The starting design is a 119-residue nanobody that sits against strands and neighbouring loops of its target, archaemetzincin, using all three CDRs and a little framework.

Target sequence: MTYERVFIRLAAAGDFDKKFLFDFQKELQNTLYDNGIKATCFYNNSGTIEVDKIPSGAYTSHIGKYNTQILFSYGQEKREDSMKKLGKADVLLKVLVIVDVEIFKKGFTGLLFGEAEVGKDIAIISTAPLENHFKSAFLIKERALKEALHELGHTLGLDHCKNPGCAMNVSKDIYDIDEKKKKYCIDCLNILFNGHR

Starting nanobody: EVKLVESGGGLVQPGGSLRLSCAASGFIFSRYLMGWYRQTPGKQRDLVADILTPELTYYGDSVKGRFTISRDNTKNTVYLQMNSLKPEDTAVYYCARPRGRRGRGASYWGQGTQVTVSS

Co-folded model of the target and the binder:
């Protein structure tokens, strides 16, 4: 087991209800804890909820969506801001970028819920493709928690997994997300905590 | 050499309070997450609470609302205020500088201080 504590900056950008963000923060911490990951999630170093404007350069008008490469750069800026304010503290720090707009990446034509590189420090999720006909705040939050667990799993070194219900399953649509559990399977947990499959 | 020295343990009645202290030396204290763990016989050490800054803290579910972690970076000291103590809180309490990004090889522990909650 290589991690004892994880600090996660939640970088929210868009037009979010602060109650949604508060509930998401609390429940993400609990979800990670239930998976054996002792995380402290925060929106800024003062402990308050901070919501930014989405970086203006991310929007691509002929696609009508926001470029994840620009959102990764935004996430990296937020990470460096936190590390500076923490005085170069020796901690494991990840950033989860949360946006409420549709996202895309070059070379991918499917519906994109989020993105992260395996073993890197920035994860992205979007709530826009998680909405349904009823716009239930509870259902959107549950889906966001599952997608966050998936993308943060990548940042912690996990690849995609085919075990039924595992958070690391590939999701092609919102129904695939609904079939997932808010859990890593035992094989993924072994990789996280024991460094092997 | 990293050195962590706990104090403040003892015997207390249910409902009572104790304050644990941990004096740290041998490193730049303000750069590190500091924590309190506890261990009962036959079990693994469990995270009780840790602190990076006053705003960035963590509490185990069984101690939320009863225990408060704090630190004083000018004194290189981390504290655990334990209120409303229960027999289930009986354990050896360890001060720790847990493994961080730089310290991937090892966590550092104090020798432990016994806390006993008994009538």
């Amino acid at each position: 087991m290589t991690y004892e504590r994880v600090f996660i900056r939640l970088a929210a950008a868009g037009d979010f209800d602060k109650k949604f963000l508060f509930d998401f923060q609390k429940e993400l911490q609990n979800t990670l804890y239930d998976n054996g990951i002792k995380a402290t999630c925060f929106y800024n170093n003062s402990g308050t909820i901070e919501v930014d404007k989405i970086p203006s350069g991310a929007y691509t008008s002929h696609i009508g969506k926001y470029n994840t490469q620009i959102l990764f750069s935004y996430g990296q800026e937020k990470r460096e801001d936190s590390m500076k304010k923490l005085g170069k503290a020796d901690v494991l720090l990840k950033v989860l970028v949360i946006v409420d707009v549709e996202i895309f990446k070059k070379g991918f034509t499917g519906l994109l819920f989020g993105e992260a590189e395996v073993g890197k420090d920035i994860a992205i999720i979007s709530t826009a493709p998680l909405e349904n006909h009823f716009k239930s705040a509870f259902l959107i939050k549950e889906r966001a928690l599952k997608e966050a667990l998936h993308e943060l799993g990548h940042t912690l070194g996990l690849d995609h997994c085919k075990n039924p219900g595992c958070a690391m399953n590939v999701s092609k649509d919102i129904y695939d997300i609904d079939e997932k559990k808010k859990k890593y399977c035992i094989d993924c947990l072994n990789i996280l905590f024991n460094g092997h499959r | 050499e990293v050195k962590l020295v706990e104090s403040g343990g003892g015997l207390v009645q249910p409902g009572g309070s104790l304050r644990l202290s941990c004096a740290a030396s041998g490193f730049i204290f303000s750069r590190y997450l500091m924590g309190w763990y506890r261990q009962t016989p036959g079990k693994q050490r469990d995270l009780v609470a840790d602190i990076l800054t006053p705003e960035l803290t963590y509490y185990g579910d069984s101690v939320k609302g009863r225990f408060t972690i704090s630190r004083d970076n000018t004194k290189n000291t981390v504290y655990l205020q334990m209120n409303s103590l229960k027999p289930e809180d009986t354990a050896v309490y360890y001060c720790a500088r847990p493994r961080g990004r730089r310290g991937r090889g090892a966590s550092y522990w104090g020798q432990g201080t016994q806390v006993t909650v008994s009538s």

All structures and outcomes here are computed, and nothing is measured in a lab. Numbering is sequential along each chain rather than by an antibody scheme, and residues are the binder's unless marked as the target's.

In CDR2, Leu52 and Leu56 cover a hydrophobic patch around target Phe7 and Leu86. Asp50 forms a salt bridge with target Arg5, which Leu33 and Tyr58 also touch. Arg31 and Tyr32 in CDR1 and Arg101 in CDR3 meet target Asp90.

## Positions 52 and 98

Q: What does Leu52→Pro + Pro98→Asn do?

A: Predicted affinity falls sharply. Leu52 normally rests on target Phe7, Leu86 and Val91, and Pro98 in CDR3 on target Glu4, but the mutant cannot be placed reliably. Adding or removing a proline may reshape either loop.

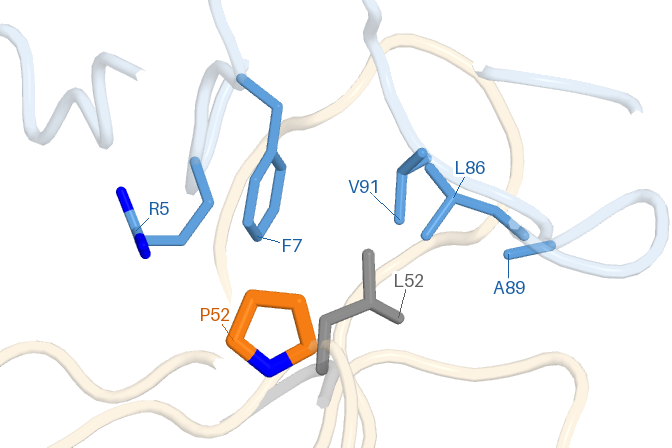
Leu52→Pro overlaid on the earlier pose, with the old side chain gray, the new one orange and target residues including Phe7, Leu86 and Val91 blue. Throughout, dashed lines are the polar contacts of just the one model drawn; some don't hold up in repeat predictions, and the text doesn't count them.

## Positions 50 and 53

Q: How does Asp50→Ile + Thr53→Ser fare?

A: Predicted binding is much weaker, with no dependable pose. Thr53 only grazes target Leu86, so the likelier cause is that isoleucine cannot replace Asp50's salt bridge to target Arg5.

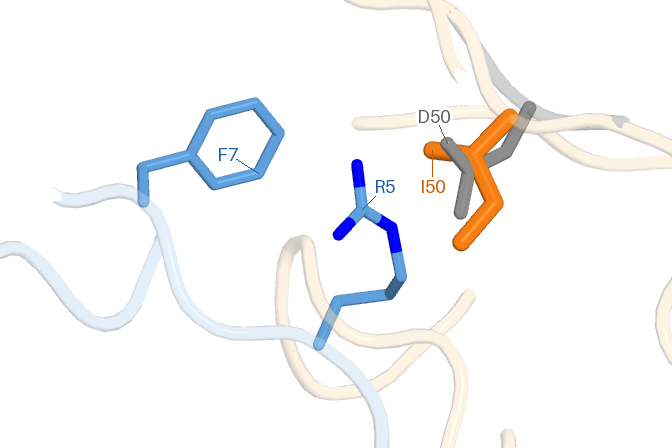
Asp50→Ile overlaid on the earlier pose, beside target Arg5 and Phe7.

## Positions 58 and 100

Q: What comes of Tyr58→Asp + Gly100→Thr?

A: Predicted affinity decreases greatly, and the pose is uncertain. Tyr58 lies against target Arg5 and Tyr33, while Gly100 in CDR3 hardly reaches target Asp90. A short, charged aspartate may forfeit the ring's packing, though this mutant alone cannot separate the two mutations.

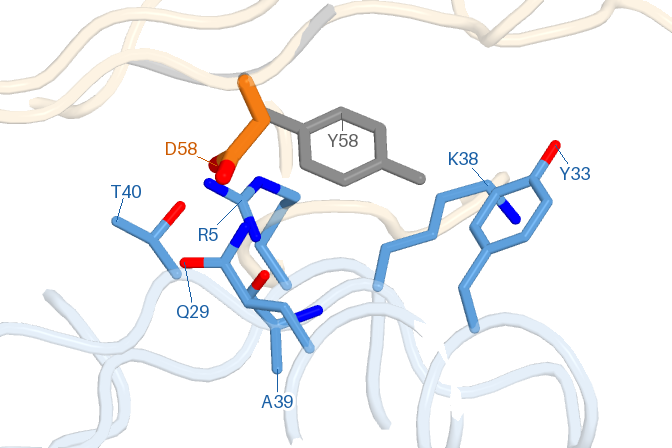
Tyr58→Asp overlaid on the earlier pose, near target Arg5, Tyr33 and Lys38.

## Methionine at 52

Q: What happens with Leu52→Met?

A: Predicted binding is far weaker. Methionine keeps the hydrophobic character facing target Phe7, Leu86 and Val91, yet no convincing complex emerges. The contacts do not explain so large a loss.

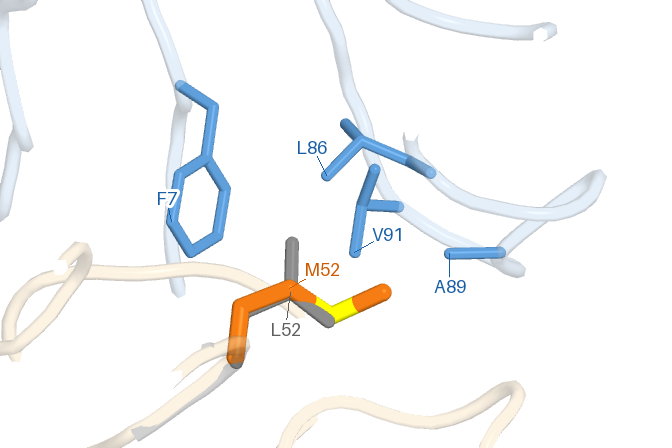
Leu52→Met overlaid on the earlier pose, among target Phe7, Leu86, Ala89 and Val91.

## Tyrosine at 52

Q: What about Leu52→Tyr?

A: Predicted affinity falls steeply, so the starting design remains the running best. There is no reliable pose to inspect, but a rigid ring with a polar tip may fit poorly between target Phe7, Leu86 and Val91.

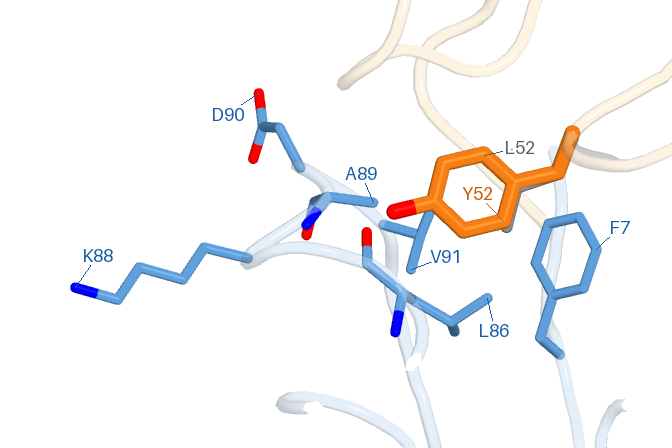
Leu52→Tyr overlaid on the earlier pose, near target Phe7, Leu86 and Val91.

## Threonine at 100

Q: What does Gly100→Thr do on its own?

A: Predicted affinity increases, and this mutant becomes the running best. Where glycine only brushes target Asp90, threonine packs against target Val91 and makes backbone-to-backbone hydrogen bonds with target Glu4 and Arg5. Its branched side chain may favor the extended backbone that such pairing needs.

Elsewhere, Arg99 gains a salt bridge to target Glu4, Arg102 reaches target Thr2, and Arg101 is no longer near the like charge of target Arg79. The result also points to Tyr58→Asp as the problem in the earlier pair.

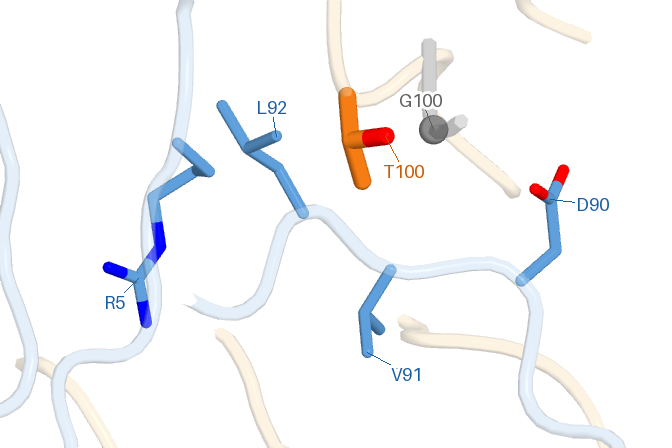
Gly100→Thr beside target Arg5, Asp90, Val91 and Leu92.

## Tyrosine at 101

Q: With Thr100 in place, what does Arg101→Tyr do?

A: Predicted binding is stronger, and the mutation is kept. Arginine only skims target Thr2 and Leu92, whereas tyrosine settles against target Glu4 and Leu92. The ring probably offers a broader packing surface.

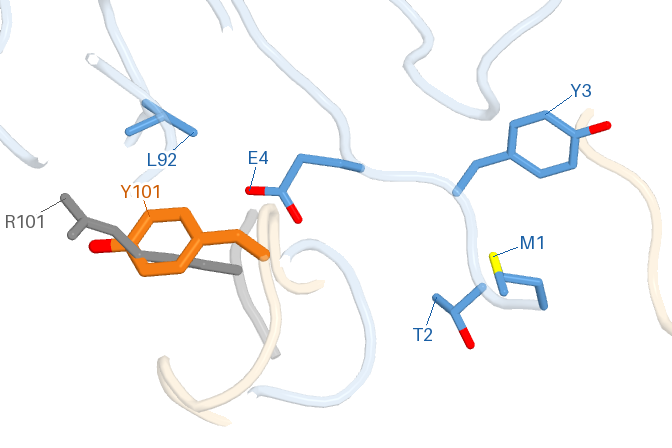
Arg101→Tyr near target Thr2, Glu4 and Leu92.

## Positions 52 and 102

Q: How does Leu52→Lys + Arg102→Gly compare with the running best?

A: Predicted affinity decreases sharply, and the binder has no trustworthy placement. Lysine brings a charge to the hydrophobic patch, while glycine removes the side chain that hydrogen-bonds to the backbone of target Phe193. Either could be responsible.

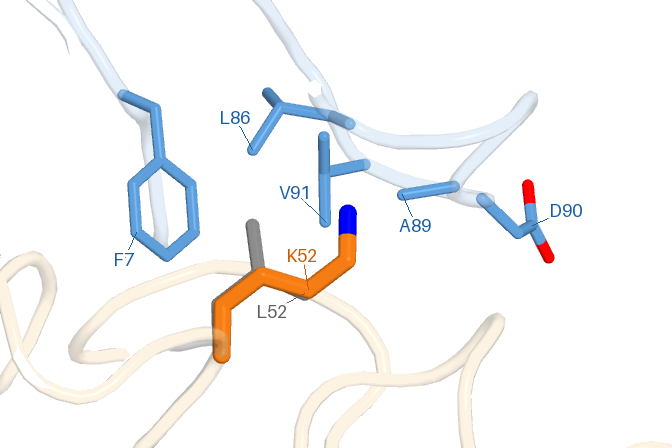
Leu52→Lys overlaid on the earlier pose, facing target Phe7, Leu86 and Val91.

## Positions 33 and 57

Q: What is the effect of Leu33→Met + Thr57→Tyr?

A: The mutant has much weaker predicted binding and an unsettled pose. In the running best, Leu33 touches target Arg5 and Phe7, and the backbone of Thr57 hydrogen-bonds to target Thr40. Longer side chains might disturb either contact.

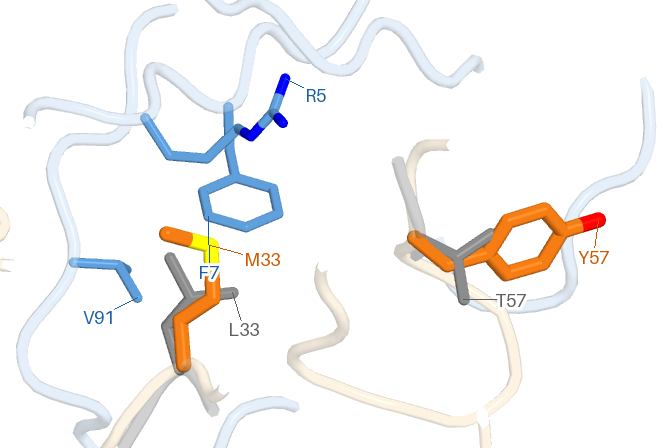
Leu33→Met + Thr57→Tyr with target Arg5, Phe7 and Val91.

## Positions 56 and 101

Q: What follows from Leu56→Phe + Tyr101→Arg?

A: Predicted affinity falls a long way. Phe56 retains leucine's contacts with target Phe7, Phe42 and Leu86 but trades target Thr40 for Lys85. Arg101 leaves target Glu4 and Leu92 for target Tyr3 and a salt bridge with target Asp90.

Despite other new contacts, Arg31 and Tyr32 lose their hold on target Asp90, and Leu33 comes off target Phe7. These CDR1 losses may outweigh the gains.

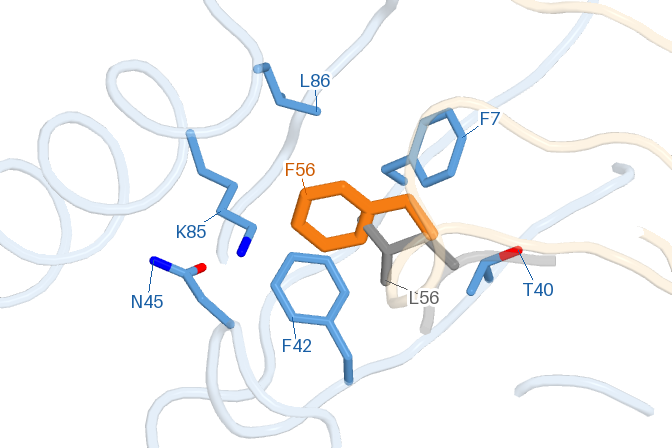
Leu56→Phe among target Phe7, Phe42, Lys85 and Leu86.

## Arginine at 32

Q: What does Tyr32→Arg do?

A: Predicted binding is far weaker. Tyrosine lies against target Asp90, but arginine finds no lasting contact despite its complementary charge. The pose shifts and Arg31 loses its backbone hydrogen bond to that aspartate, suggesting that the ring helps seat CDR1.

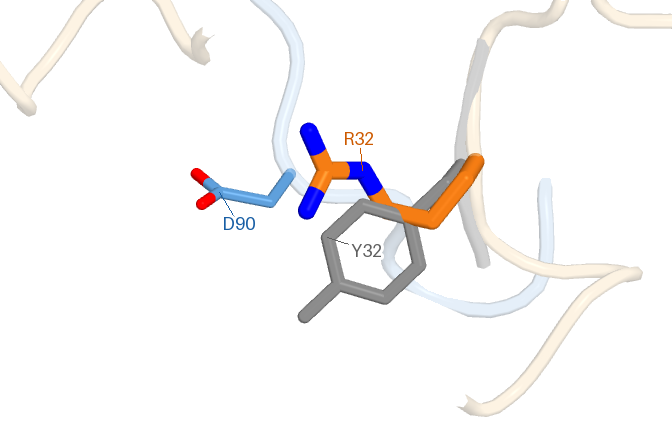
Tyr32→Arg with target Asp90.

## Positions 101 and 104

Q: How does Tyr101→Phe + Arg104→Ile turn out?

A: There is a large decrease in predicted affinity. Phe101 keeps target Glu4 and Leu92, adds target Leu156, Leu192 and Phe193, and pairs its backbone with target Arg5. Position 104 makes no stable contact either way.

Meanwhile, Thr57 loses its hydrogen bond to target Thr40, and Tyr58 leaves target Lys38. Burying the ring more deeply may come at CDR2's expense.

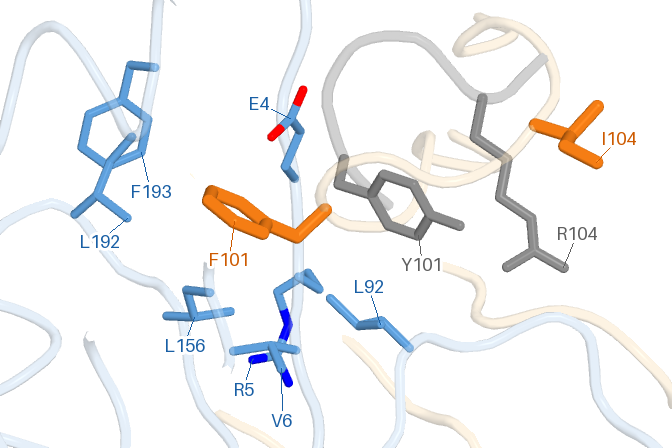
Tyr101→Phe + Arg104→Ile with target Glu4, Leu92, Leu156, Leu192 and Phe193.

## Serine at 58

Q: What happens with Tyr58→Ser?

A: Predicted affinity falls. Serine hydrogen-bonds to target Arg5 and Thr40 in place of tyrosine's packing against target Arg5, Tyr33 and Lys38. Asp50's packing against target Arg5 and Thr57's bond to target Thr40 also go. Covering this surface seems to matter more than adding polar bonds.

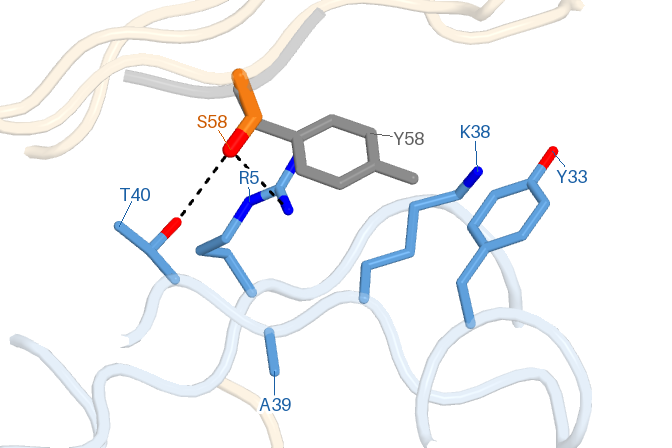
Tyr58→Ser near target Arg5, Tyr33, Lys38 and Thr40.

## Positions 52 and 101

Q: What about Leu52→Ile + Tyr101→Leu?

A: Predicted binding is much weaker, with no clear pose. Isoleucine branches closer to the backbone and may sit awkwardly on target Phe7 and Val91, while Leu101 lacks the ring that meets target Glu4 and Leu92. Their effects cannot be separated.

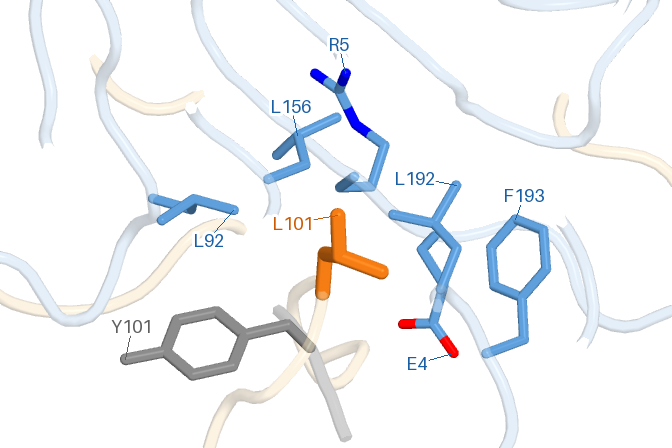
Tyr101→Leu with target Glu4, Arg5 and Leu92.

## Lysine at 53

Q: What comes of Thr53→Lys?

A: Predicted affinity decreases greatly. Lysine turns a glancing CDR2 contact with target Leu86 into fuller packing, and Thr100 gains a hydrogen bond to the backbone of target Asp90. These contacts do not explain the loss, though nearby target Lys85 might repel the added charge.

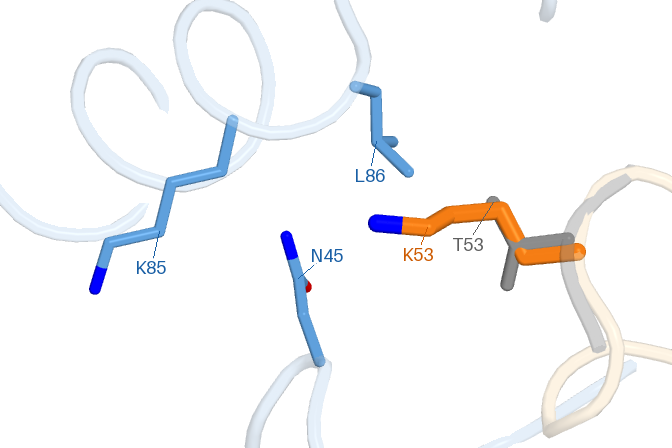
Thr53→Lys near target Asn45, Lys85 and Leu86.

## Positions 52 and 58

Q: How does Leu52→Met + Tyr58→Met fare?

A: Predicted affinity rises, and both mutations join the running best. Met52 keeps target Phe7 and Val91 and exchanges target Leu86 for Ala89. Met58 covers target Arg5, Tyr33 and Lys38, as tyrosine does, and the flexible chains may adapt well to these surfaces.

Leu52→Met alone does badly in the starting design, so its effect appears to depend on Met58, the altered CDR3, or both. Neither methionine can be credited separately.

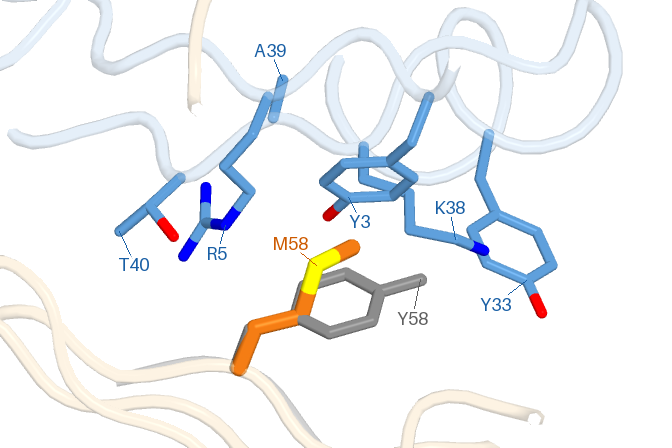
Tyr58→Met beside target Arg5, Tyr33 and Lys38.

## Positions 31 and 103

Q: What does Arg31→Lys + Gly103→Asp do?

A: Predicted binding is stronger, and both are carried forward. Lys31 gives up arginine's contact with target Lys88 but keeps the backbone bond to target Asp90. Where glycine has no regular partner, Asp103 touches target Met1 and hydrogen-bonds to the backbone of target Thr2.

Thr100 also regains backbone pairing with target Glu4 and Arg5 and meets target Leu92. A better anchored CDR3 is a plausible cause, although neither mutation is tested alone.

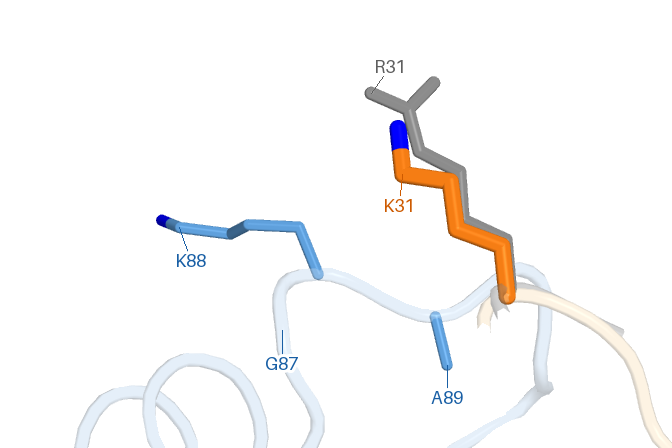
Arg31→Lys near target Gly87, Lys88 and Ala89.

## The overall best

The best design carries Arg31→Lys + Leu52→Met + Tyr58→Met + Gly100→Thr + Arg101→Tyr + Gly103→Asp. Its predicted binding is far stronger than the starting design's, and its interface is modelled with confidence.

Final nanobody: EVKLVESGGGLVQPGGSLRLSCAASGFIFSKYLMGWYRQTPGKQRDLVADIMTPELTMYGDSVKGRFTISRDNTKNTVYLQMNSLKPEDTAVYYCARPRTYRDRGASYWGQGTQVTVSS

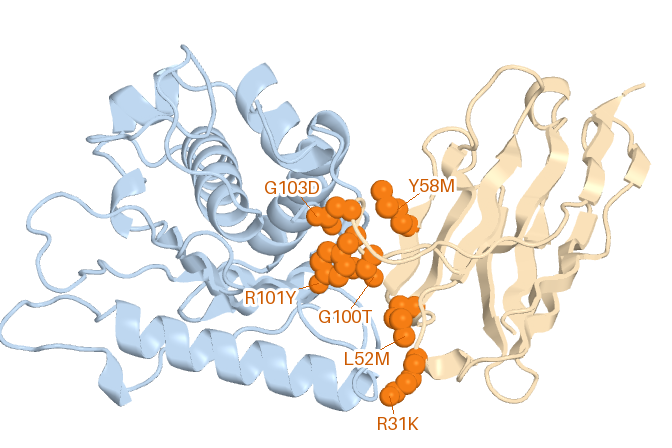
The whole final complex, with the target pale blue, the binder pale orange and side chains that differ from the start as orange spheres.

## What this target wants

The predictions favor nonaromatic hydrophobic side chains around target Phe7: leucine at 33 and 56, and leucine or, depending on context, methionine at 52. Beside target Arg5, they favor keeping aspartate at 50 and a large packing residue, tyrosine or methionine, at 58. Tyr32 and the backbone of residue 31 hold target Asp90, while the backbone of Thr57 holds target Thr40.

In CDR3, they favor threonine at 100 for backbone pairing and tyrosine at 101 for packing. In the final model, residues 101 to 104 lie along the target's N-terminus, where Arg102 forms a salt bridge with target Glu4 and Asp103 bonds to target Thr2.

They disfavor arginine at 32, tyrosine at 52, lysine at 53 and short polar residues at 58. Proline, lysine and isoleucine at 52 are also suspect, though tested only in pairs. Extra contacts tend not to raise predicted affinity when CDR1 or CDR2 loses its existing hold.